Swapping side chains in a nanobody against a bacterial chemotaxis protein

The target, a bacterial chemotaxis protein or one domain of it: MKEFIEYLTRQIDAGRDDIMALEKDGRQDDADFAKVRTNIYEVCRTVTNALKDRPNAGAGAVKAQLERFRTAWQAALDKAREHGDARNIVVEETKLAALADVAAHFPEADR

The starting nanobody, numbered sequentially along its chain: DVQLVESGGGLVQPGGSLRLSCAASESINSLANTAWYRQGPGEQRELVAVIPDDLFIFYADSVKGRFTISRDNAKNMVYLLMSNLRPEDTAVYYCNRDENGPWGQGTQVTVSS

A model of the two together, with the target as the first chain:
Amino acid sequence: MKEFIEYLTRQIDAGRDDIMALEKDGRQDDADFAKVRTNIYEVCRTVTNALKDRPNAGAGAVKAQLERFRTAWQAALDKAREHGDARNIVVEETKLAALADVAAHFPEADR
Amino acid sequence: DVQLVESGGGLVQPGGSLRLSCAASESINSLANTAWYRQGPGEQRELVAVIPDDLFIFYADSVKGRFTISRDNAKNMVYLLMSNLRPEDTAVYYCNRDENGPWGQGTQVTVSS
């Protein structure tokens, strides 16, 4: 779990640096999507820290919450596609891509 | 540098309701998460609720069904509506976007019979 939280922290720090550079370069749309991506790493770290130390919570509770995020954001993407909402399609795709990266770095063993 | 200021705490009897407010010094858009935490006497700070976007909200199991987090982006406000309050809900409540700080002063909620 410590390595997972460190990974999330590195992604947050890199994302904040990317946002700053993009804004300085006048690339506001790209900066906005970098904010979306960075926010996913932030919320995942927040929930992980909240759940990892609770009795009977541990890594299993974190994994379950990540799946709830995925389900909710997939539904949001489906709705955005149904309505042809181009900006929200990119927003939801960005969220799901970041979440998939988070999940790929989640430790499988709970020991 | 976003500053968040909590308000709306107070003394209430068990079963009562309160609405806490979180005012931001800068725009809070729908793409940024905001969270409510609480810290009871002698306890560690714990996450109560987080609103990552308008489409999904997380609640701690201890408050699920009784507390509602909401966001008003036009007013740069996040709210926590607390219903059916119990003595165990007594704590200083904080809102924050970064769990590593900085933390505000919080707002005291006291539920006393």
């Amino acid at each position: 779990m410590k390595e997972f939280i460190e990974y999330l922290t590195r992604q947050i720090d890199a994302g904040r640096d990317d946002i700053m550079a993009l804004e300085k370069d006048g690339r506001q749309d790209d900066a906005d999507f970098a904010k979306v991506r960075t926010n996913i790493y932030e919320v995942c770290r927040t929930v992980t820290n909240a759940l990892k130390d609770r009795p009977n919570a541990g890594a299993g509770a974190v994994k379950a919450q990540l799946e709830r995020f995925r389900t909710a954001w997939q539904a949001a993407l489906d709705k955005a596609r149904e309505h042809g909402d181009a900006r929200n399609i990119v927003v939801e795709e960005t969220k799901l891509a970041a979440l998939a990266d988070v999940a790929a770095h989640f430790p499988e063993a709970d020991r | 540098d976003v500053q968040l200021v909590e308000s709306g705490g107070g003394l209430v009897q068990p079963g009562g309701s309160l609405r806490l407010s979180c005012a931001a010094s800068e725009s809070i858009n729908s793409l940024a998460n905001t969270a409510w935490y609480r810290q009871g006497p002698g306890e560690q700070r714990e996450l109560v609720a987080v609103i990552p976007d308008d489409l999904f909200i997380f609640y701690a199991d201890s408050v699920k069904g009784r507390f509602t987090i909401s966001r008003d982006n036009a007013k740069n406000m996040v709210y926590l509506l607390m219903s059916n309050l119990r003595p165990e809900d007594t704590a200083v409540y904080y809102c924050n976007r970064d769990e590593n700080g900085p933390w505000g002063q919080g707002t005291q909620v006291t539920v006393s019979s």

Every structure and outcome here is a computed prediction, not a measurement.

Problem: The nanobody's Pro52, in CDR2, rests against the target's Val43. What does Pro52Val do?

Solution: The swap is expected to help, and this design becomes the parent. Val52 reaches both Val43 and Phe69 of the target. The nanobody shifts, and its Leu55 also meets Phe69, while its Asp53 lets go of target Trp73 and Lys95. Better hydrophobic packing probably outweighs those polar losses.

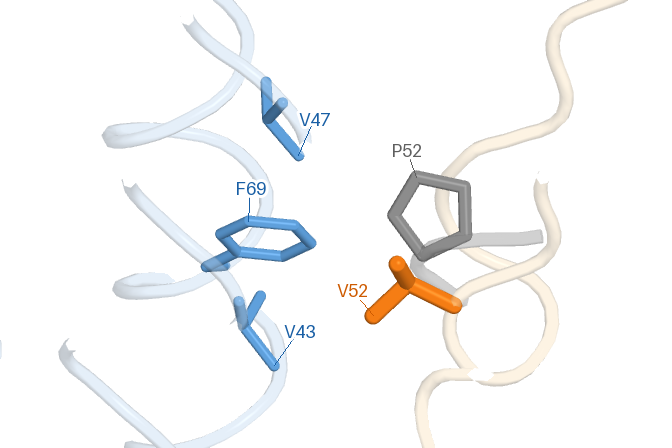
Pro52Val near target Val43, Val47 and Phe69, with the old binder overlaid on the new pose, the old side chain gray, the new orange and target residues blue. The close-ups each come from a single predicted structure, whose polar contacts are dashed; a bond that most other predictions lack is treated as absent in the text.

Problem: In this parent, Leu31 of CDR1 has no lasting contact with the target. Does Leu31Asn matter?

Solution: The design ranks about level, so the parent stays. Asn31 finds no partner either, which may explain the indifference.

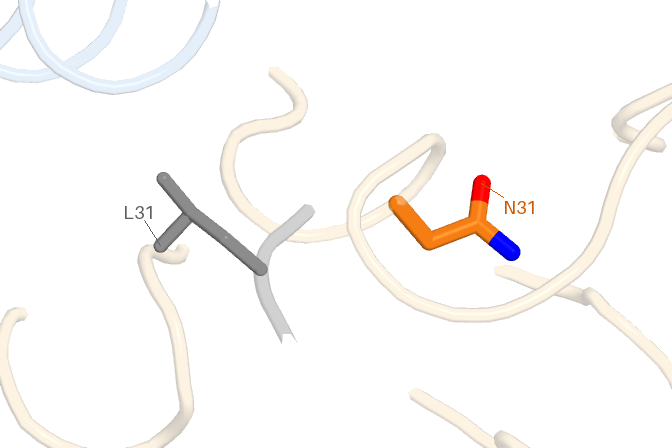
Leu31Asn, overlaid on the new pose, with no target residue near enough to draw.

Problem: The binder's Phe56 lies among target Val47, Ala50, Leu51, Gln65 and Phe69. How does Phe56Leu fare?

Solution: It is predicted to weaken binding and is dropped. The pose moves, leaving Leu56 against target Phe69 and Trp73, and binder Leu55 loses its hold on target Gln65 and Phe69. Leucine seems too small to cover the patch that the ring spans.

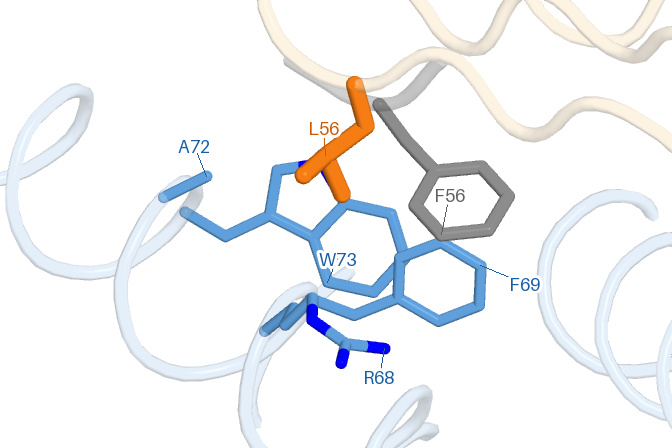
Phe56Leu, overlaid on the new pose, with target Arg68, Phe69, Ala72 and Trp73.

Problem: Phe58, further along CDR2, leans on target Ala50 and Arg54. What comes of adding a hydroxyl with Phe58Tyr?

Solution: Predicted binding hardly changes, and Phe58 remains. Tyr58 meets the same residues, suggesting that the shared ring does the work.

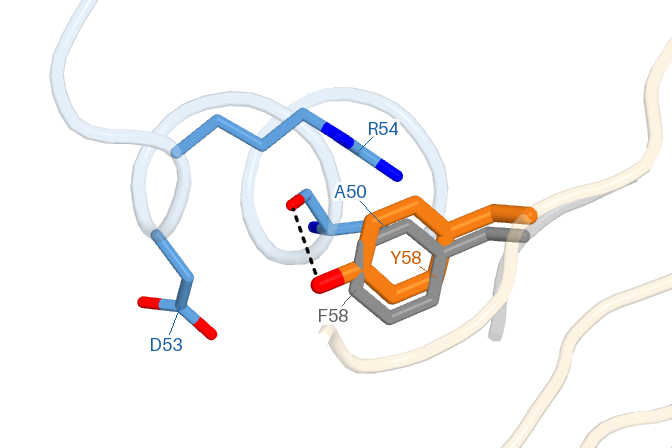
Phe58Tyr beside the target's Ala50, Asp53 and Arg54.

Problem: Binder Leu31 has no steady partner, Asn33 hydrogen-bonds to target Asn39 and touches Val43, and binder Phe56 covers the patch around target Val47. What about Leu31Ile/Asn33Arg/Phe56Leu?

Solution: By the model, this design is far less likely to bind, and it is discarded. It cannot be placed reliably on the target, so there are no contacts to interpret. Phe56Leu is unfavorable alone, and a long arginine might crowd position 33, but the blame cannot be divided.

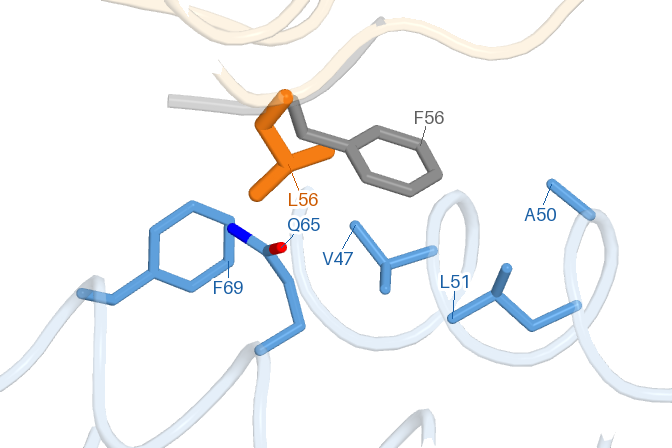
Phe56Leu, laid onto the parent's pose, with target Val47, Ala50, Leu51, Gln65 and Phe69.

Problem: Phe56Tyr keeps the binder ring that contacts target Val47, Ala50, Leu51, Gln65 and Phe69, but gives it a polar tip. What follows?

Solution: The design ranks lower and is set aside. Tyr56 keeps target Val47, Gln65 and Phe69 but loses Ala50 and Leu51. The hydroxyl may fit poorly in this largely nonpolar spot, since burying it means giving up water.

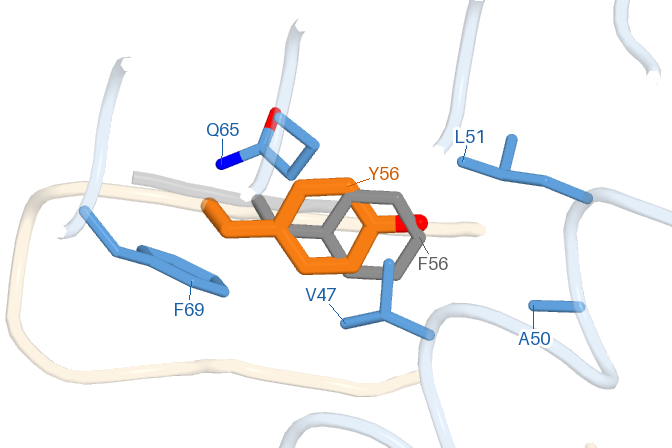
Phe56Tyr among target Val47, Ala50, Leu51, Gln65 and Phe69.

Problem: Asn100, in CDR3, only grazes the target's Arg45. How does Asn100Arg turn out?

Solution: It is predicted to stabilize the complex and joins the parent. Arg100 forms a salt bridge with target Asp13 and lies against Arg45. The target's Arg16 and Arg45 put positive charge close by, but the bridge and packing apparently outweigh the repulsion.

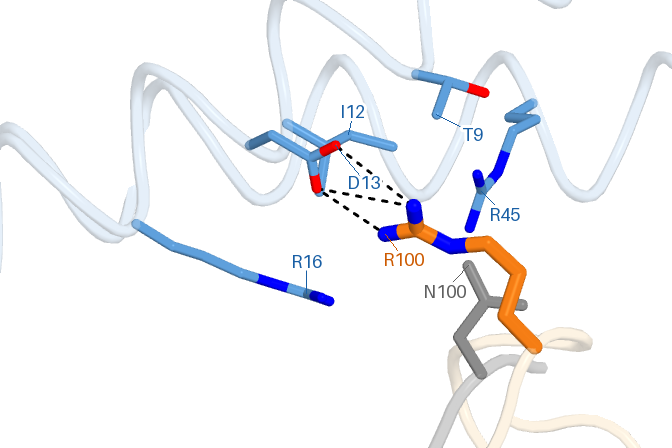
Asn100Arg with target Thr9, Ile12, Asp13, Arg16 and Arg45.

Problem: Ser30 of CDR1 makes no consistent contact with the target. What does the larger side chain of Ser30Leu bring?

Solution: The ranking is essentially unchanged, so serine stays. Leu30 reaches target Asp32, but a charged carboxylate probably offers a greasy side chain little reward.

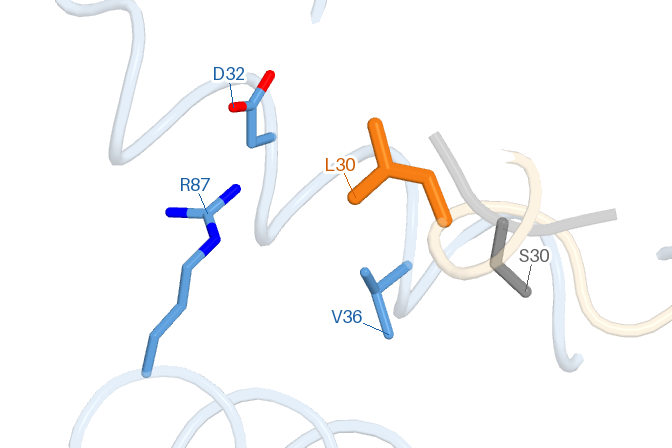
Ser30Leu, overlaid on the new pose, with target Asp32, Val36 and Arg87.

Problem: The binder's Glu99 hydrogen-bonds to target Asn49. What is the effect of Glu99Leu?

Solution: The swap is expected to hurt badly and is not kept. Leu99 merely brushes target Glu42, Arg45 and Thr46, and binder Asp98 loses its salt bridge to target Arg16. This polar, arginine-bearing surface seems to suit an acid much better than a hydrocarbon.

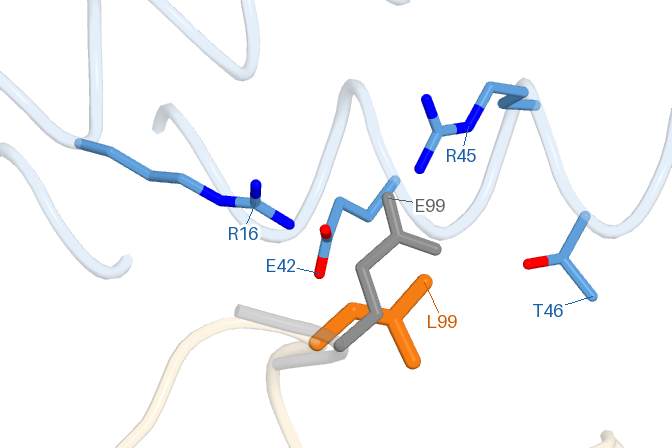
Glu99Leu, overlaid on the new pose, with target Arg16, Glu42, Arg45 and Thr46.

Problem: Phe56Trp enlarges the binder ring that sits on target Val47, Ala50, Leu51, Gln65 and Phe69. How does it compare?

Solution: It is expected neither to help nor to hurt, and the parent stands. Trp56 retains all those partners except Ala50. A large, mostly nonpolar ring appears to be what the patch accepts.

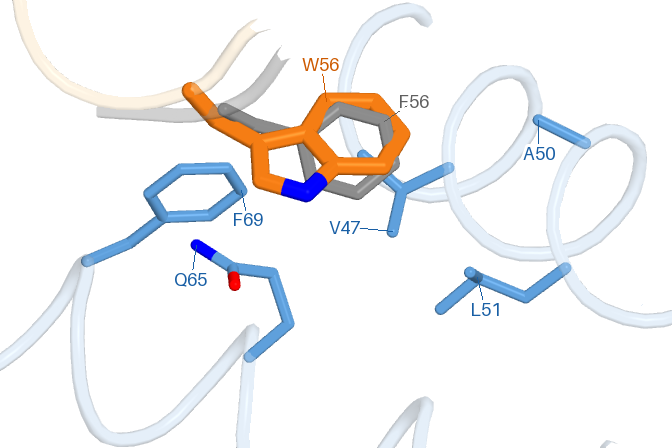
Phe56Trp against target Val47, Ala50, Leu51, Gln65 and Phe69.

Problem: Binder Ile28 has no regular partner. Binder Leu55 touches target Phe69, Ala72 and Trp73, with a backbone hydrogen bond to Gln65, and binder Arg100 pairs with target Asp13. What happens with Ile28Glu/Leu55Arg/Arg100His?

Solution: The design ranks far lower and is dropped. Glu28 makes no steady contact, Arg55 keeps only target Ala72, and His100 touches target Arg45 with no salt bridge. Lost packing and lost charge pairing could both contribute.

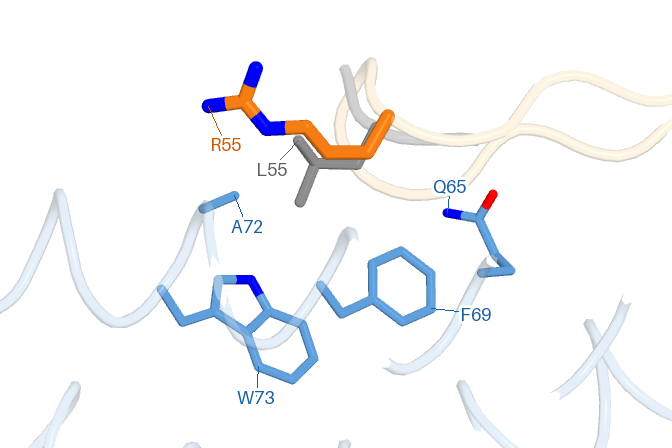
Leu55Arg near target Gln65, Phe69, Ala72 and Trp73.

Problem: The binder's Leu31 still lacks a stable contact. What does Leu31Ile do on its own?

Solution: It is predicted to strengthen binding and is carried forward. Ile31 only skims target Asn39, so the contacts do not explain the gain.

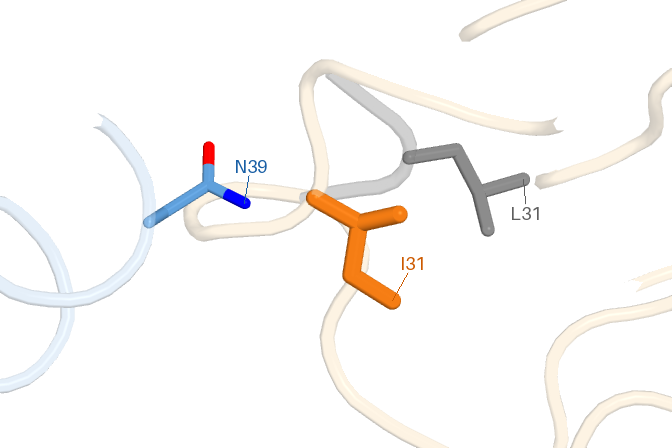
Leu31Ile beside target Asn39.

Problem: Asn33 of CDR1 now hydrogen-bonds to target Asn39 and Thr46 and rests on Val43. Asn33Gln lengthens it by one carbon. With what result?

Solution: The swap is predicted to destabilize the complex sharply, so the parent is unchanged. Gln33 keeps target Val43 and Thr46 and touches Glu42, but the bond to Asn39 goes, as does the salt bridge from binder Arg97 to target Glu42. In this pose, the longer amide seems to fit poorly.

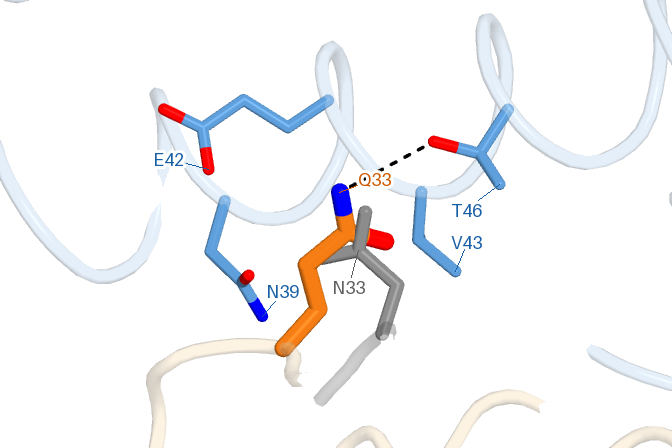
Asn33Gln with target Asn39, Glu42, Val43 and Thr46.

Problem: With Ile31 in the parent, binder Phe56 still contacts target Val47, Ala50, Leu51, Gln65 and Phe69. How does Phe56Trp fare here?

Solution: Again it ranks about the same and is not adopted. Trp56 gives up target Ala50, and binder Leu55 loses its backbone bond to target Gln65. The broader ring may make up for these losses.

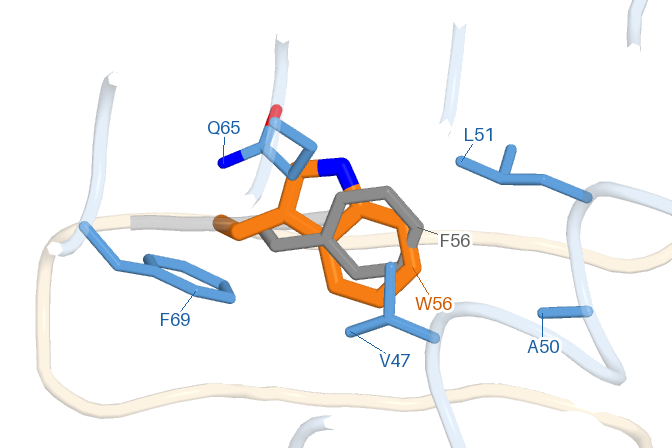
Phe56Trp among target Val47, Ala50, Leu51, Gln65 and Phe69.

Problem: Binder Asn33 bonds to target Asn39 and Thr46, binder Phe56 covers its usual patch, and Gly101 of CDR3 has no settled contact. What does Asn33Gln/Phe56Trp/Gly101Glu give?

Solution: The model finds this design more likely to bind, and it becomes the parent. The nanobody settles differently. Gln33 has a backbone hydrogen bond with target Asn39, touches Val43, and both touches and bonds to Thr46. Trp56 covers target Thr46, Val47, Ala50, Gln65 and Phe69, while Glu101 has no steady partner. Binder Asp1 and Asp53 gain salt bridges to target Lys35 and Lys95, as binder Arg97 and Glu99 lose theirs to target Glu42 and Arg45.

The new pose may accommodate the glutamine that the old one disfavors. Gly101Glu is not tested alone, so the credit belongs to the combination.

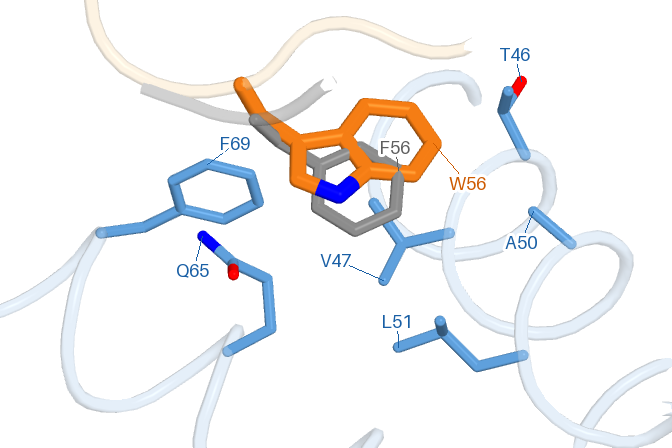
Phe56Trp with target Thr46, Val47, Ala50, Leu51, Gln65 and Phe69.

Problem: The binder's Ser30 now lightly touches target Val36 and Val91. What does Ser30Asn change?

Solution: It is expected to hurt, and serine is retained. Asn30 makes only glancing contact with those valines and target Arg87, which gives no clear reason for the drop.

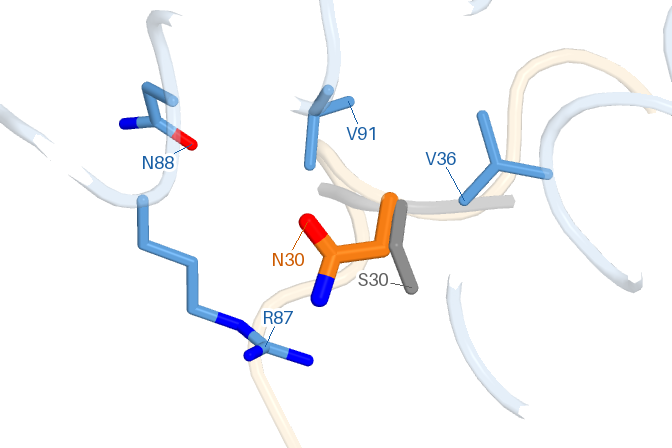
Ser30Asn near target Val36, Arg87, Asn88 and Val91.

Problem: Binder Val52 sits on target Val43 and Phe69, binder Asp53 bonds to target Trp73 and Lys95, and binder Arg100 bridges to target Asp13. Where does Val52Leu/Asp53Glu/Arg100His rank?

Solution: It ranks far lower, and the parent stays. Leu52 keeps the same partners, but Glu53 holds only target Lys95, and His100 lies on target Arg16 without the Asp13 bridge. Binder Ala32 and Gln33 also lose their backbone bonds with target Asn39. Longer CDR2 side chains may disturb the fit, and mostly neutral histidine is a poor substitute for arginine, but neither effect is isolated.

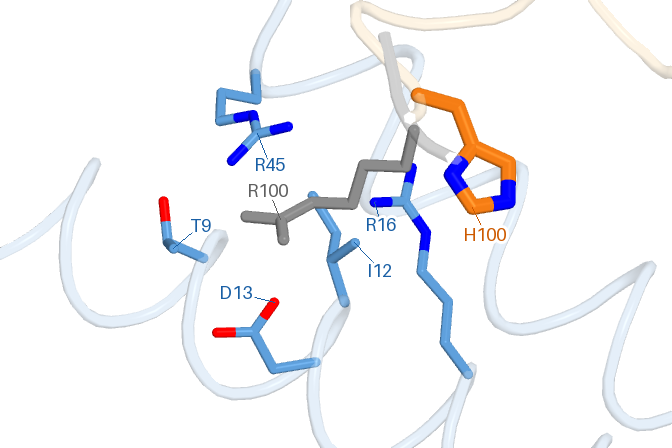
Arg100His with target Thr9, Ile12, Asp13, Arg16 and Arg45.

Problem: Val52Ala/Asp53Asn/Phe58Tyr shrinks the binder residue on target Val43 and Phe69, neutralizes the one on Trp73 and Lys95, and adds a hydroxyl to the one on Ala50. What is the outcome?

Solution: The swaps are predicted to weaken binding greatly and are discarded. In a shifted pose, Ala52 and Asn53 scarcely reach the target, Tyr58 moves to target Val47 and Gln65, and binder Asp1 loses target Lys35. Phe58Tyr is neutral in an earlier parent, which casts suspicion on the other swaps without proving the case.

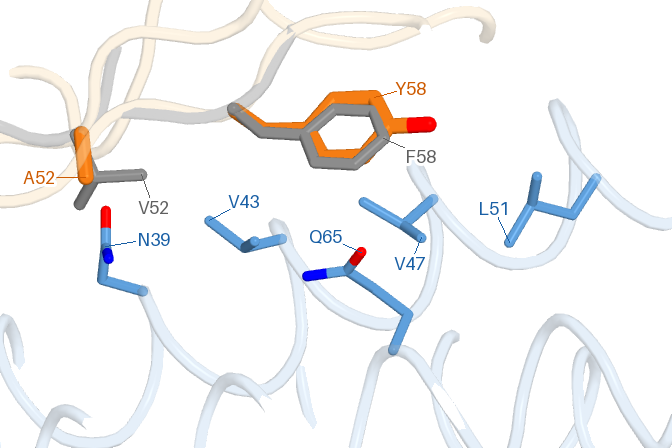
Phe58Tyr and Val52Ala, overlaid on the new pose, with target Asn39, Val43, Val47, Leu51 and Gln65.

Problem: In CDR2, Val50 touches target Thr46, Leu55 spans target Phe69, Ala72 and Trp73, and Phe58 meets target Ala50. How does Val50Ile/Leu55Ile/Phe58Asn do?

Solution: By the model it is much less likely to bind, and it is not kept. Ile50 still meets target Thr46, but Ile55 retains only target Phe69, and Asn58 just grazes target Ala50 and Arg54. Thinner hydrophobic packing is a plausible cause, though no single swap can be blamed.

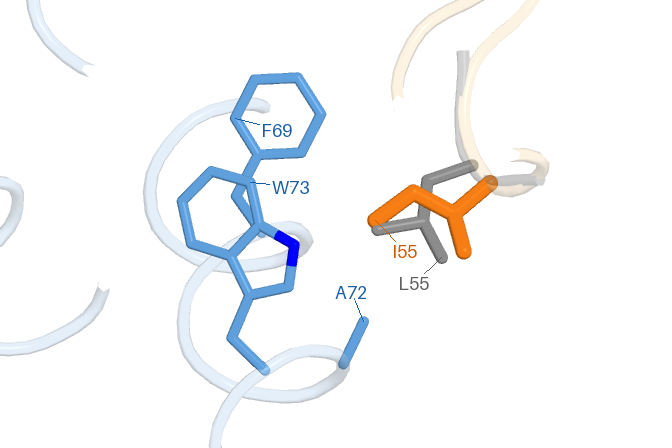
Leu55Ile beside target Phe69, Ala72 and Trp73.

The best design overall carries Leu31Ile/Asn33Gln/Pro52Val/Phe56Trp/Asn100Arg/Gly101Glu. It ranks far higher than the start, and its interface is predicted with confidence.

Its sequence: DVQLVESGGGLVQPGGSLRLSCAASESINSIAQTAWYRQGPGEQRELVAVIVDDLWIFYADSVKGRFTISRDNAKNMVYLLMSNLRPEDTAVYYCNRDEREPWGQGTQVTVSS

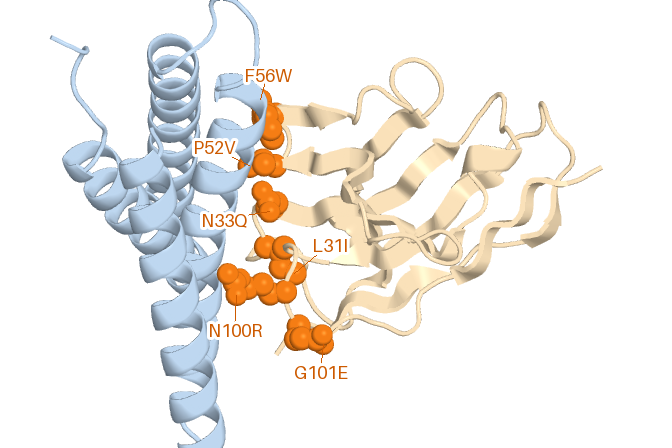
The final complex, with the target pale blue, the binder pale orange and side chains that differ from the start as orange spheres.

What, then, does this target want? The predictions favor a hydrophobic CDR2 laid across the target's helices at Val43, Val47, Ala50, Phe69 and Trp73. On the binder, that means valine at 52, leucine at 55, phenylalanine or tryptophan at 56, and probably an aromatic ring at 58.

Around that core they favor matched polar groups: an amide at binder position 33 near target Asn39 and Thr46, binder Asp53 facing target Trp73 and Lys95, acids at 98 and 99 of CDR3 near the target's arginines, and binder Arg100 reaching target Asp13. Isoleucine at binder position 31 is favored for no evident reason.

They disfavor leucine or tyrosine at binder position 56, leucine at 99, asparagine at 30, and combinations that thin the CDR2 packing or give up the bridge to target Asp13. Glutamine at 33 is favored only alongside binder Trp56 and Glu101, so each swap has to be judged in the design that carries it.